How does a binder grip a surface that mixes aromatic rings, acids, amides and exposed backbone? Nonpolar groups need close packing, while polar groups need partners to replace the water they give up. Here a nanobody faces that problem on an integron protein from Alphaproteobacteria.

Target: MTAKTQTFLLGMALLAAATTSSGSQEGFKRPSKPVMIEGGTGLDPCSNAYVKGLDPNGDGWLAVKAAPDIKSKRIDKIHNGQEVFVCAERGDWLGVVYIKGDFEPCGVTTDWRETAPYTGPCSSGWAHRKFIEIYAG

Starting nanobody: QVQLVESGGGLVQAGGSLRLSCAASGSISRFNSVGWYRQAPGKQRELVAAILRNGYIIYADSVKGRFTLSRDNAKNTVYLQMNSLKPEDTAVYYCNVNSSGYYWGQGTQVTVSS

In silico complex, binder last:
């Protein structure tokens, strides 16, 4: 009559893992190819940069892509003057982490113990290097 | 929903100075950037100076060392101090903020006579 309690806890753990990995929140806000943050160096893993060179006469914007590929889905738009941290590079694509909306510490201005995908509270994705100016790091 | 009001433009002789002000209706510390663009007749609008959220300041190469951008967060105001003005600085100057897009002031005319 009391043999059921242990089975329920194991079932909930598996369901919780599956549900926490499900789909987009507010659309496709996370990149399908994660931005990897380099660790084990004892140094800050990312460079400070900003978006520049977009045409201000329109609503000029820079695509943030889901992967470092021209064919991948756009997951965000960013504009001239947006601060970004440059944390990775794949060809002409920079892996960026940035604050969107209210301030949240991104957690990429101190060393990381090991290389890992970015899963912190800030936005991340892939942007073309042509419109990114690195100024520190 | 940001309203920007520029002031301080005018006519000045070459080598002179002007100070532009831009008062914002909302908190400027929340924007991705706040600053100034300018547009001369027949030219594209170009960045003059901007302050990023973290306080880093961008200047166009043509104004470095002559122009100084600053902000007063308590007054929601940015200032552009323009020294050693040249005729090439003649333009309409626009206050700009960037958030989810670009927001612009009406523009203020700066004319530098030789």
């Amino acid at each position: 009559m009391t043999a059921k309690t242990q089975t329920f806890l194991l079932g909930m753990a598996l369901l919780a893992a599956a549900t926490t990995s499900s789909g987009s929140q507010e659309g496709f806000k996370r990149p399908s190819k994660p931005v990897m943050i380099e660790g084990g160096t004892g140094l800050d893993p990312c460079s400070n940069a900003y978006v520049k060179g977009l045409d201000p006469n329109g609503d000029g914007w820079l695509a943030v892509k889901a992967a470092p590929d021209i064919k991948s889905k756009r997951i965000d738009k960013i504009h001239n003057g947006q601060e970004v941290f440059v944390c990775a590079e794949r060809g002409d694509w920079l892996g960026v982490v940035y604050i969107k909306g209210d301030f949240e510490p991104c957690g990429v201005t101190t060393d990381w113990r090991e290389t890992a995908p970015y899963t912190g509270p800030c936005s991340s994705g892939w942007a073309h290097r042509k419109f990114i100016e690195i100024y520190a790091g | 929903q940001v309203q920007l009001v520029e002031s301080g433009g005018g006519l000045v002789q070459a080598g002179g100075s002007l100070r532009l002000s831009c008062a914002a209706s909302g908190s400027i510390s929340r924007f991705n950037s706040v600053g100034w663009y300018r547009q001369a007749p027949g030219k594209q609008r170009e960045l003059v100076a901007a302050i990023l959220r973290n306080g880093y300041i961008i200047y166009a190469d043509s104004v470095k060392g002559r122009f100084t951008l600053s902000r007063d967060n308590a007054k929601n105001t940015v200032y552009l101090q323009m020294n050693s003005l040249k005729p090439e600085d003649t333009a309409v100057y626009y206050c700009n903020v960037n958030s989810s897009g670009y927001y612009w002031g009406q523009g203020t005319q700066v004319t530098v006579s030789s």

All structures are models, and every effect on binding is a computed estimate, untested by experiment. Numbering runs sequentially along each chain rather than by an antibody scheme. Each design changes the template, the best nanobody so far. Residues are the nanobody's unless marked as the target's.

## Design 1: Neighbors in CDR3

Q: G101F and Y102H alter Gly101, which grazes target His79, and Tyr102, which packs against target Gly60, His79 and Asn80 with hydrogen bonds to Gly60 and Asn80. Predicted recognition suffers: true?

A: True, and severely. No reliable pose emerges, so neither change can be singled out.

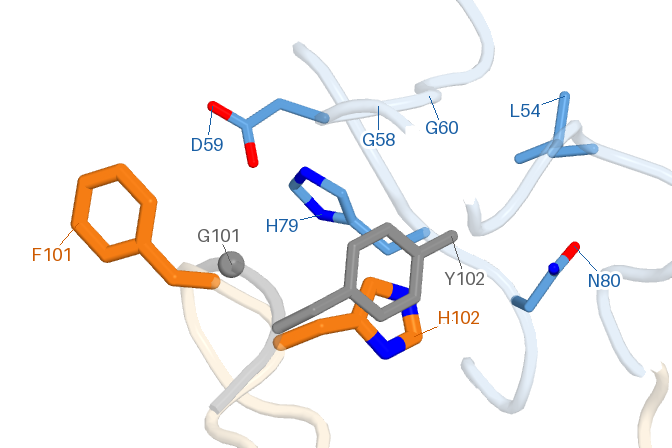
G101F and Y102H overlaid on the template's pose near target Gly60, His79 and Asn80, with old side chains gray, new ones orange and target residues blue. These views use one predicted model apiece and draw its polar contacts as dashes; the discussion ignores those that don't recur across predictions.

## Design 2: Acid and indole

Q: S33D replaces a CDR1 serine against target Gly81, and Y56W a CDR2 tyrosine against target Tyr50 and Tyr135. How does this design fare in prediction?

A: Far worse, with no dependable placement. An acid near target Glu83 or a larger ring could be responsible.

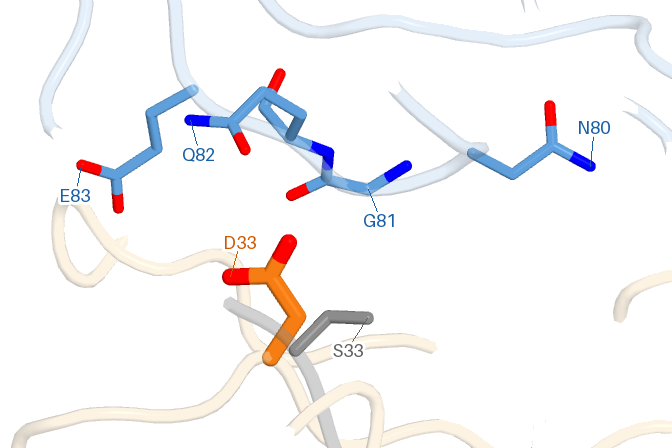
S33D overlaid on the template's pose near target Gly81 and Glu83.

## Design 3: Valine and methionine

Q: I58V shortens a CDR2 contact with target Tyr50, and Y102M replaces the ring against target Gly60, His79 and Asn80. Is predicted binding weaker?

A: No, it improves, and both changes enter the template. Val58 still meets target Tyr50, while Met102 touches only target His79. Leu52 gains target Tyr135, and Asn98 stops packing on target His79. The contacts do not explain the gain, but Tyr102's hydrogen bonds appear dispensable.

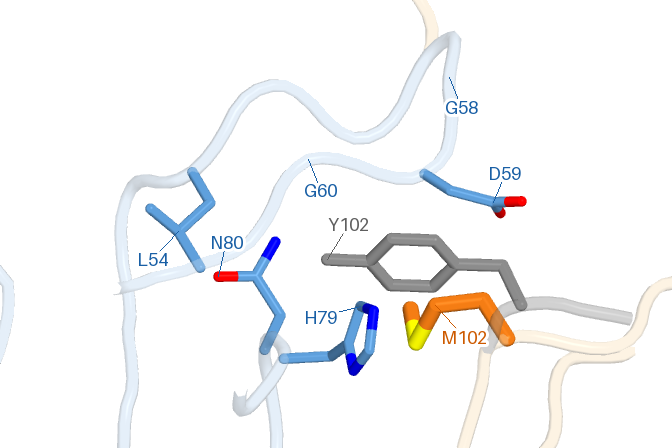
Y102M near target Gly60, His79 and Asn80.

## Design 4: Two hydroxyls

Q: R53T replaces a CDR2 arginine lying against target Ile99, and M102Y restores tyrosine beside target His79. Modeled recognition declines: true?

A: True, sharply, and the pose is uncertain. The starting design accommodates Tyr102, so losing Arg53 is the likelier cause.

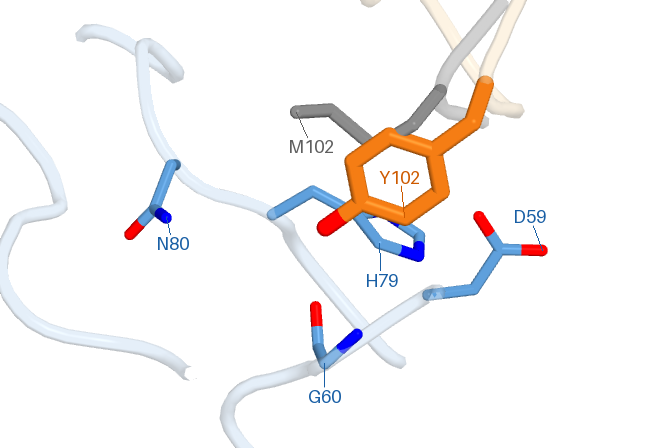
M102Y overlaid on the template's pose near target His79 and Asn80.

## Design 5: Branched side chains

Q: Y56L replaces the ring on target Tyr135, and V58I restores isoleucine against target Tyr50. How does the prediction compare with the template's?

A: It is much worse, without a trustworthy pose. The starting design accommodates Ile58, which suggests that leucine substitutes poorly for a flat ring at 56.

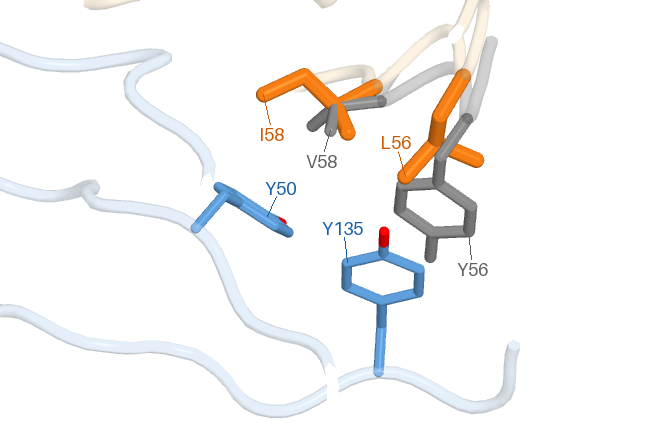
Y56L and V58I near target Tyr50 and Tyr135.

## Design 6: Amides to serines

Q: N54S changes a CDR2 residue that packs on target Glu83 and hydrogen-bonds to it and target Tyr135. N98S changes a CDR3 residue bonded to the backbone of target His79 and Asn80. Is binding expected to weaken?

A: No, it is expected to strengthen, and both changes carry forward. Ser54 keeps its hydrogen bonds without the packing, while Ser98 holds only target Asn80. Met102 gains target Asn80, and Leu52 loses target Tyr135. A compact hydroxyl may suit the target's carboxylate, though neither change is tested alone.

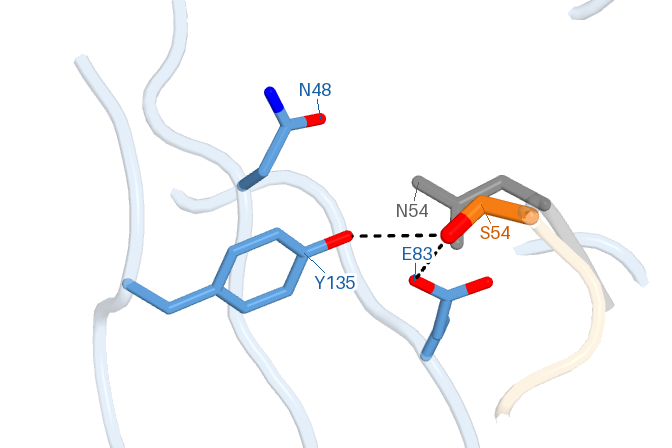
N54S near target Glu83 and Tyr135.

## Design 7: Glutamine and histidine

Q: N32Q lengthens a CDR1 amide that packs on and hydrogen-bonds to target Gln82, and Y56H shrinks the ring on target Tyr135. Predicted recognition is impaired: true?

A: Not true; it stays about level, and the template stands. Both residues keep their partners, and Gln32 also bonds to the backbone of target Ile99 and Lys100. Histidine seems a workable ring, though the two effects could offset each other.

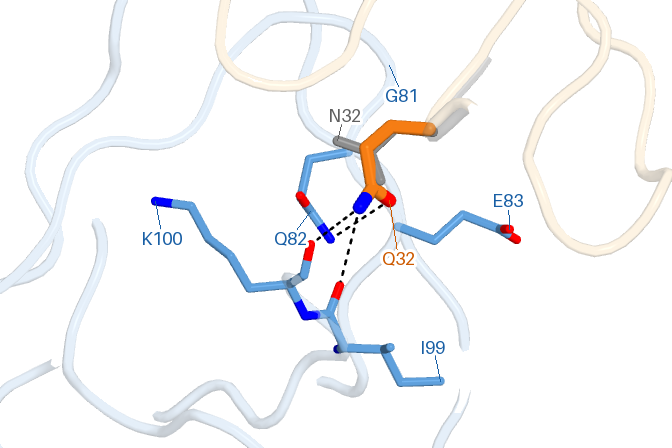
N32Q near target Gln82, Ile99 and Lys100.

## Design 8: Threonine and alanine

Q: N32T replaces the amide bonded to target Gln82. R53A trims Arg53, which lies on target Ile99 and bonds through its backbone to target Glu83. What is the predicted result?

A: A large decline. Thr32 packs without hydrogen-bonding, Ala53 keeps only the backbone bond, and Ser54 loses target Tyr135. Both replacements are probably too short.

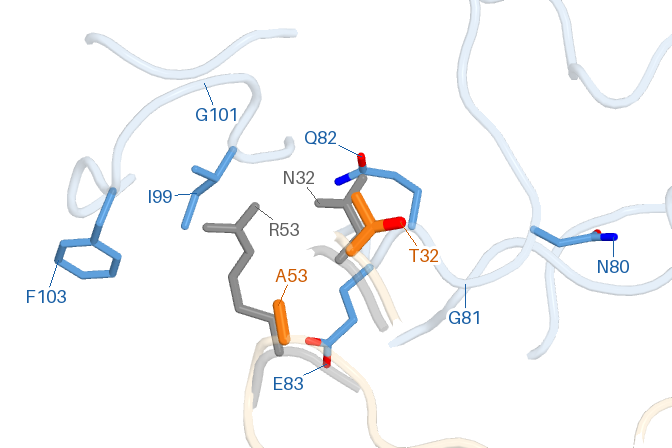
N32T and R53A near target Gln82, Glu83 and Ile99.

## Design 9: Beta branching

Q: L52V shortens a CDR2 leucine touching target Tyr50, Gly81 and Glu83, while G101T adds a side chain where glycine skims target His79. Does the design bind less well in the model?

A: Yes, less well. Val52 no longer reaches target Tyr50, and Thr101 adds no real contact. Lost packing against that ring is a plausible cause.

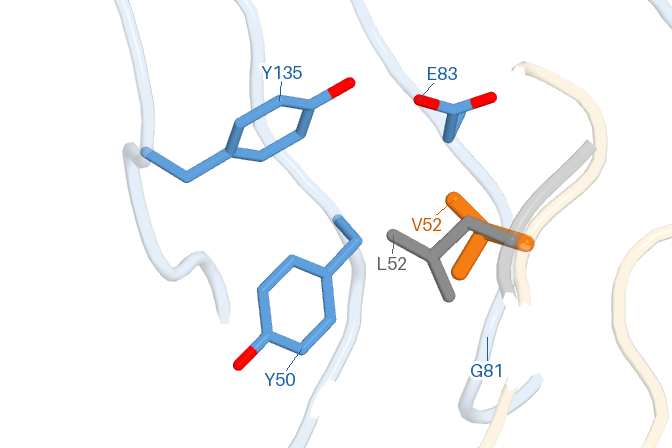
L52V near target Tyr50, Gly81 and Glu83.

## Design 10: Glutamine and lysine

Q: N32Q extends the amide at target Gln82, and L52K replaces the leucine amid target Tyr50, Gly81 and Glu83. Computed recognition worsens: true?

A: True, greatly, and no convincing pose forms. Gln32 is tolerated in design 7, so suspicion falls on lysine, whose charge may be costly to bury even near an acid.

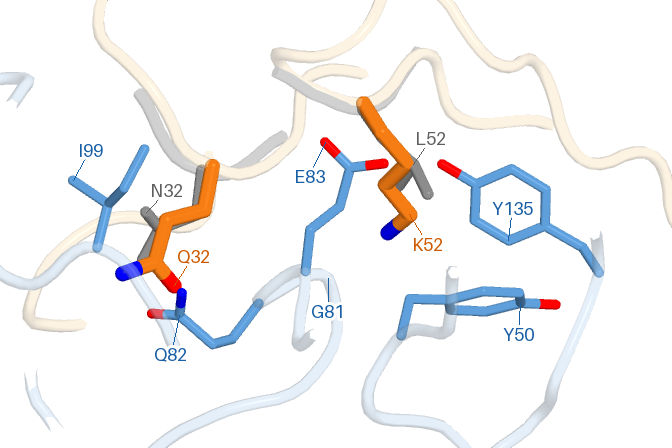
N32Q and L52K overlaid on the template's pose near target Tyr50, Gln82 and Glu83.

## Design 11: Two arginines

Q: R30S replaces a CDR1 arginine salt-bridged to target Asp102, and R53N the arginine contacting target Glu83 and Ile99. How does this pair fare computationally?

A: Far worse. Ser30 finds no lasting partner, and Asn53 only brushes target Glu83. Losing two positive charges beside an acidic patch probably hurts, along with the lost packing.

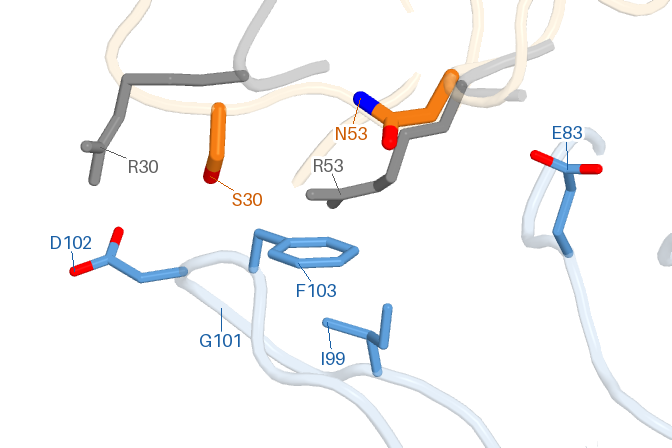
R30S and R53N near target Glu83, Ile99 and Asp102.

## Design 12: Glutamate and leucine

Q: S54E replaces the serine bonded to target Glu83 and Tyr135, and Y56L the ring on that same tyrosine. Is expected binding poorer?

A: Yes, much poorer, with the pose unresolved. Glu54 could repel target Glu83, but Leu56 is already suspect from design 5.

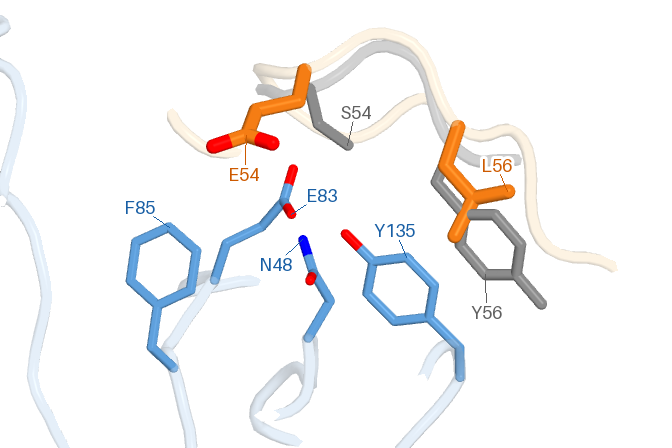
S54E and Y56L near target Glu83 and Tyr135.

## Design 13: Glutamine and tryptophan

Q: N32Q lengthens the partner of target Gln82, and R53W replaces the arginine at target Glu83 and Ile99. Predicted recognition falls: true?

A: True, steeply. Yet both keep their contacts, Gln32 adds a bond to the backbone of target Ile99, and Trp53 adds packing on target Phe103. The contacts do not explain the drop; arginine's charge may be what is missing.

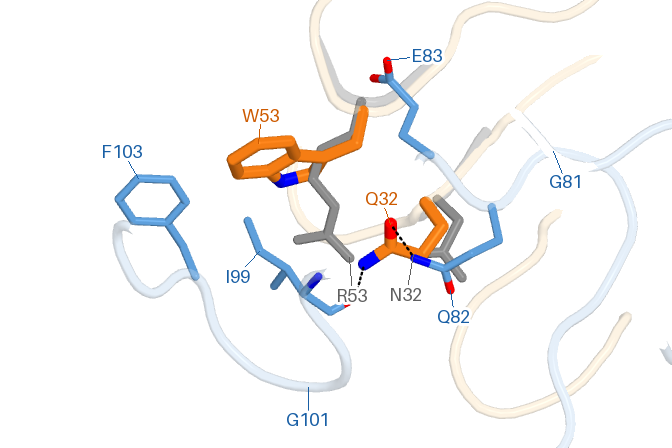
N32Q and R53W near target Gln82, Ile99 and Phe103.

## Design 14: Larger aromatics

Q: L52F enlarges the residue against target Tyr50, Gly81 and Glu83, and Y56W the ring against target Tyr135. How does the modeled binding compare?

A: It is far worse. Both keep their partners, Phe52 adds target Tyr135, and Ser98 gains target Gly81. Crowding is possible, but the contacts reveal no cause.

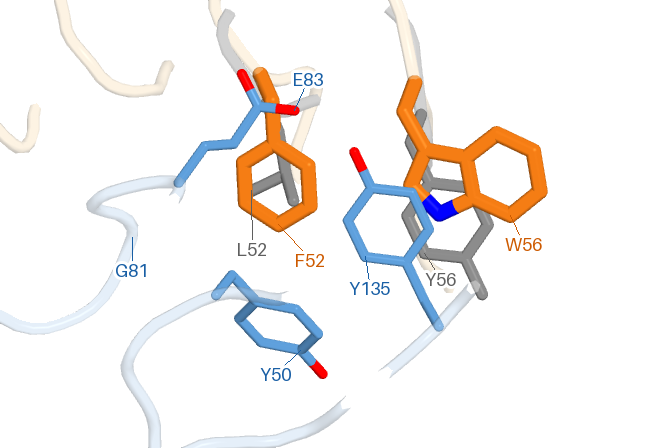
L52F and Y56W near target Tyr50, Glu83 and Tyr135.

## Design 15: Arginine and glycine

Q: N32R replaces the amide at target Gln82, and S98G removes the side chain of a serine bonded to target Asn80's backbone. Is predicted binding reduced?

A: Yes, heavily, and no pose is credible. Arginine may sit poorly near target Lys100, or glycine may loosen CDR3.

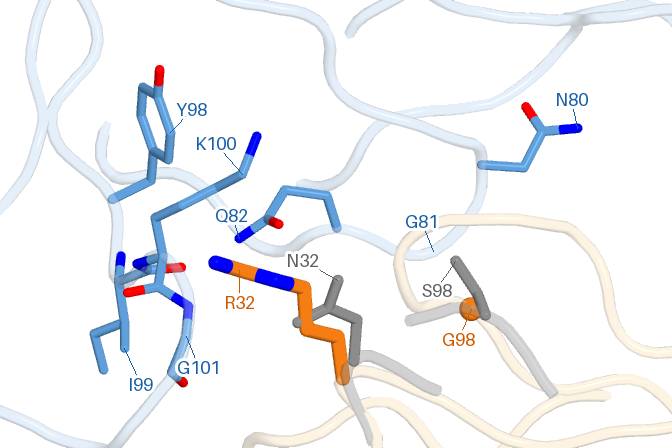
N32R and S98G overlaid on the template's pose near target Asn80, Gln82 and Lys100.

## Design 16: Rings in two loops

Q: N32Y replaces the partner of target Gln82, and G101F the glycine just touching target His79. Modeled recognition deteriorates: true?

A: True. Tyr32 keeps target Gln82 and adds target His79 and Gly81, but Phe101 has no stable contact. Although Met102 gains target Pro56, Arg30 loses its salt bridge, and Ser33 and Leu52 leave target Gly81. The added bulk seems to shift the interface.

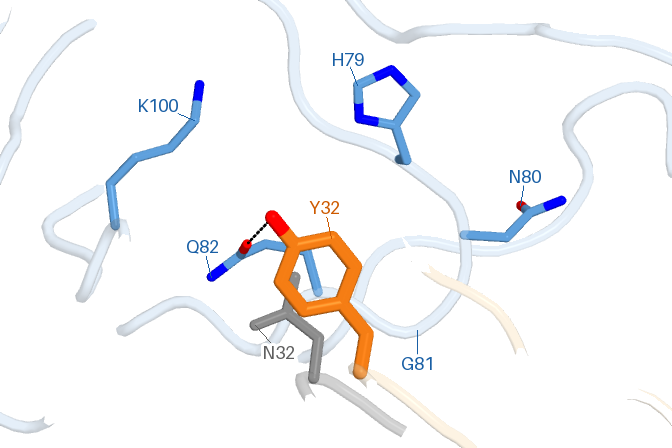
N32Y near target His79, Gly81 and Gln82.

## Design 17: Asparagine and threonine

Q: L52N replaces the leucine on target Tyr50, Gly81 and Glu83, and S99T a CDR3 serine that grazes target His79. What does the model predict?

A: A far worse design with no settled pose. Asparagine is close to leucine in size, so its polarity may be the problem, though Thr99 could contribute.

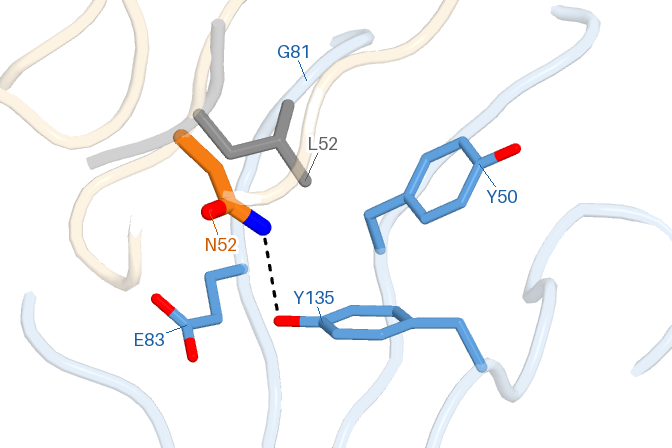
L52N near target Tyr50, Gly81 and Glu83.

## Design 18: Two amides

Q: N32Q extends the amide bonded to target Gln82, and S98N restores asparagine where serine bonds to target Asn80's backbone. Does the design bind less well in prediction?

A: No, it binds better, and both changes are kept. Gln32 retains target Gln82 and reaches the backbone of target Ile99, while Asn98 bonds to the backbone of both target His79 and Asn80. Extra reach probably helps both amides. The return of Asn98 also hints that Ser54 drives the gain in design 6.

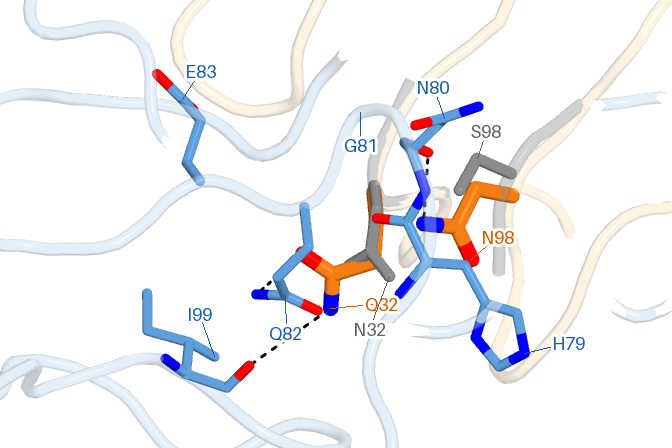
N32Q and S98N near target His79, Asn80, Gln82 and Ile99.

## What the predictions favor

Design 18 is the best overall. It carries N32Q, N54S, I58V and Y102M, has a confidently modeled interface, and is predicted to bind far better than the start.

Final nanobody: QVQLVESGGGLVQAGGSLRLSCAASGSISRFQSVGWYRQAPGKQRELVAAILRSGYIVYADSVKGRFTLSRDNAKNTVYLQMNSLKPEDTAVYYCNVNSSGMYWGQGTQVTVSS

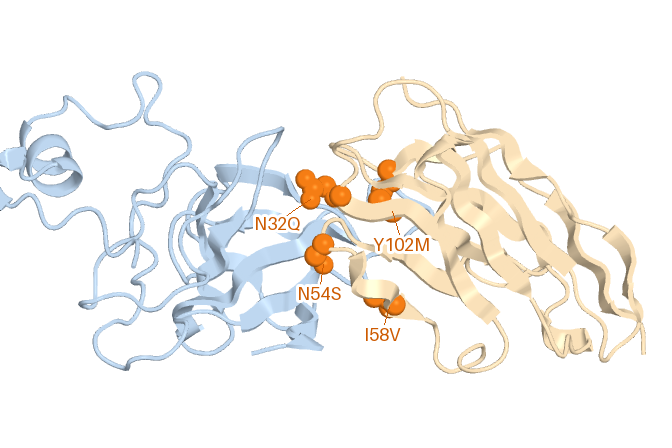
The final complex, with the target pale blue, the nanobody pale orange and side chains that differ from the start as orange spheres.

Because the changes come in pairs, preferences at single positions are inferences. The predictions favor a nonpolar center, with Leu52 against target Tyr50, Gly81 and Glu83, Val58 on target Tyr50, and a modest ring at 56 on target Tyr135. Met102 covers target His79 and Asn80, while framework Tyr37, Arg45 and Trp104 pack against target Pro56.

Around that center, they favor polar groups of matching reach: Gln32 for target Gln82 and Ile99's backbone, Ser54 for target Glu83, and Asn98 for the backbone of target His79 and Asn80. Arg30 pairs with target Asp102, and Arg53 bonds to target Glu83 and Gly101.

They argue against replacing Arg53, changing Leu52's size or polarity, putting leucine or tryptophan at 56, adding acids at 33 or 54, and enlarging the nanobody's Gly101. Extra contacts from bulky rings do not bring better predicted binding here.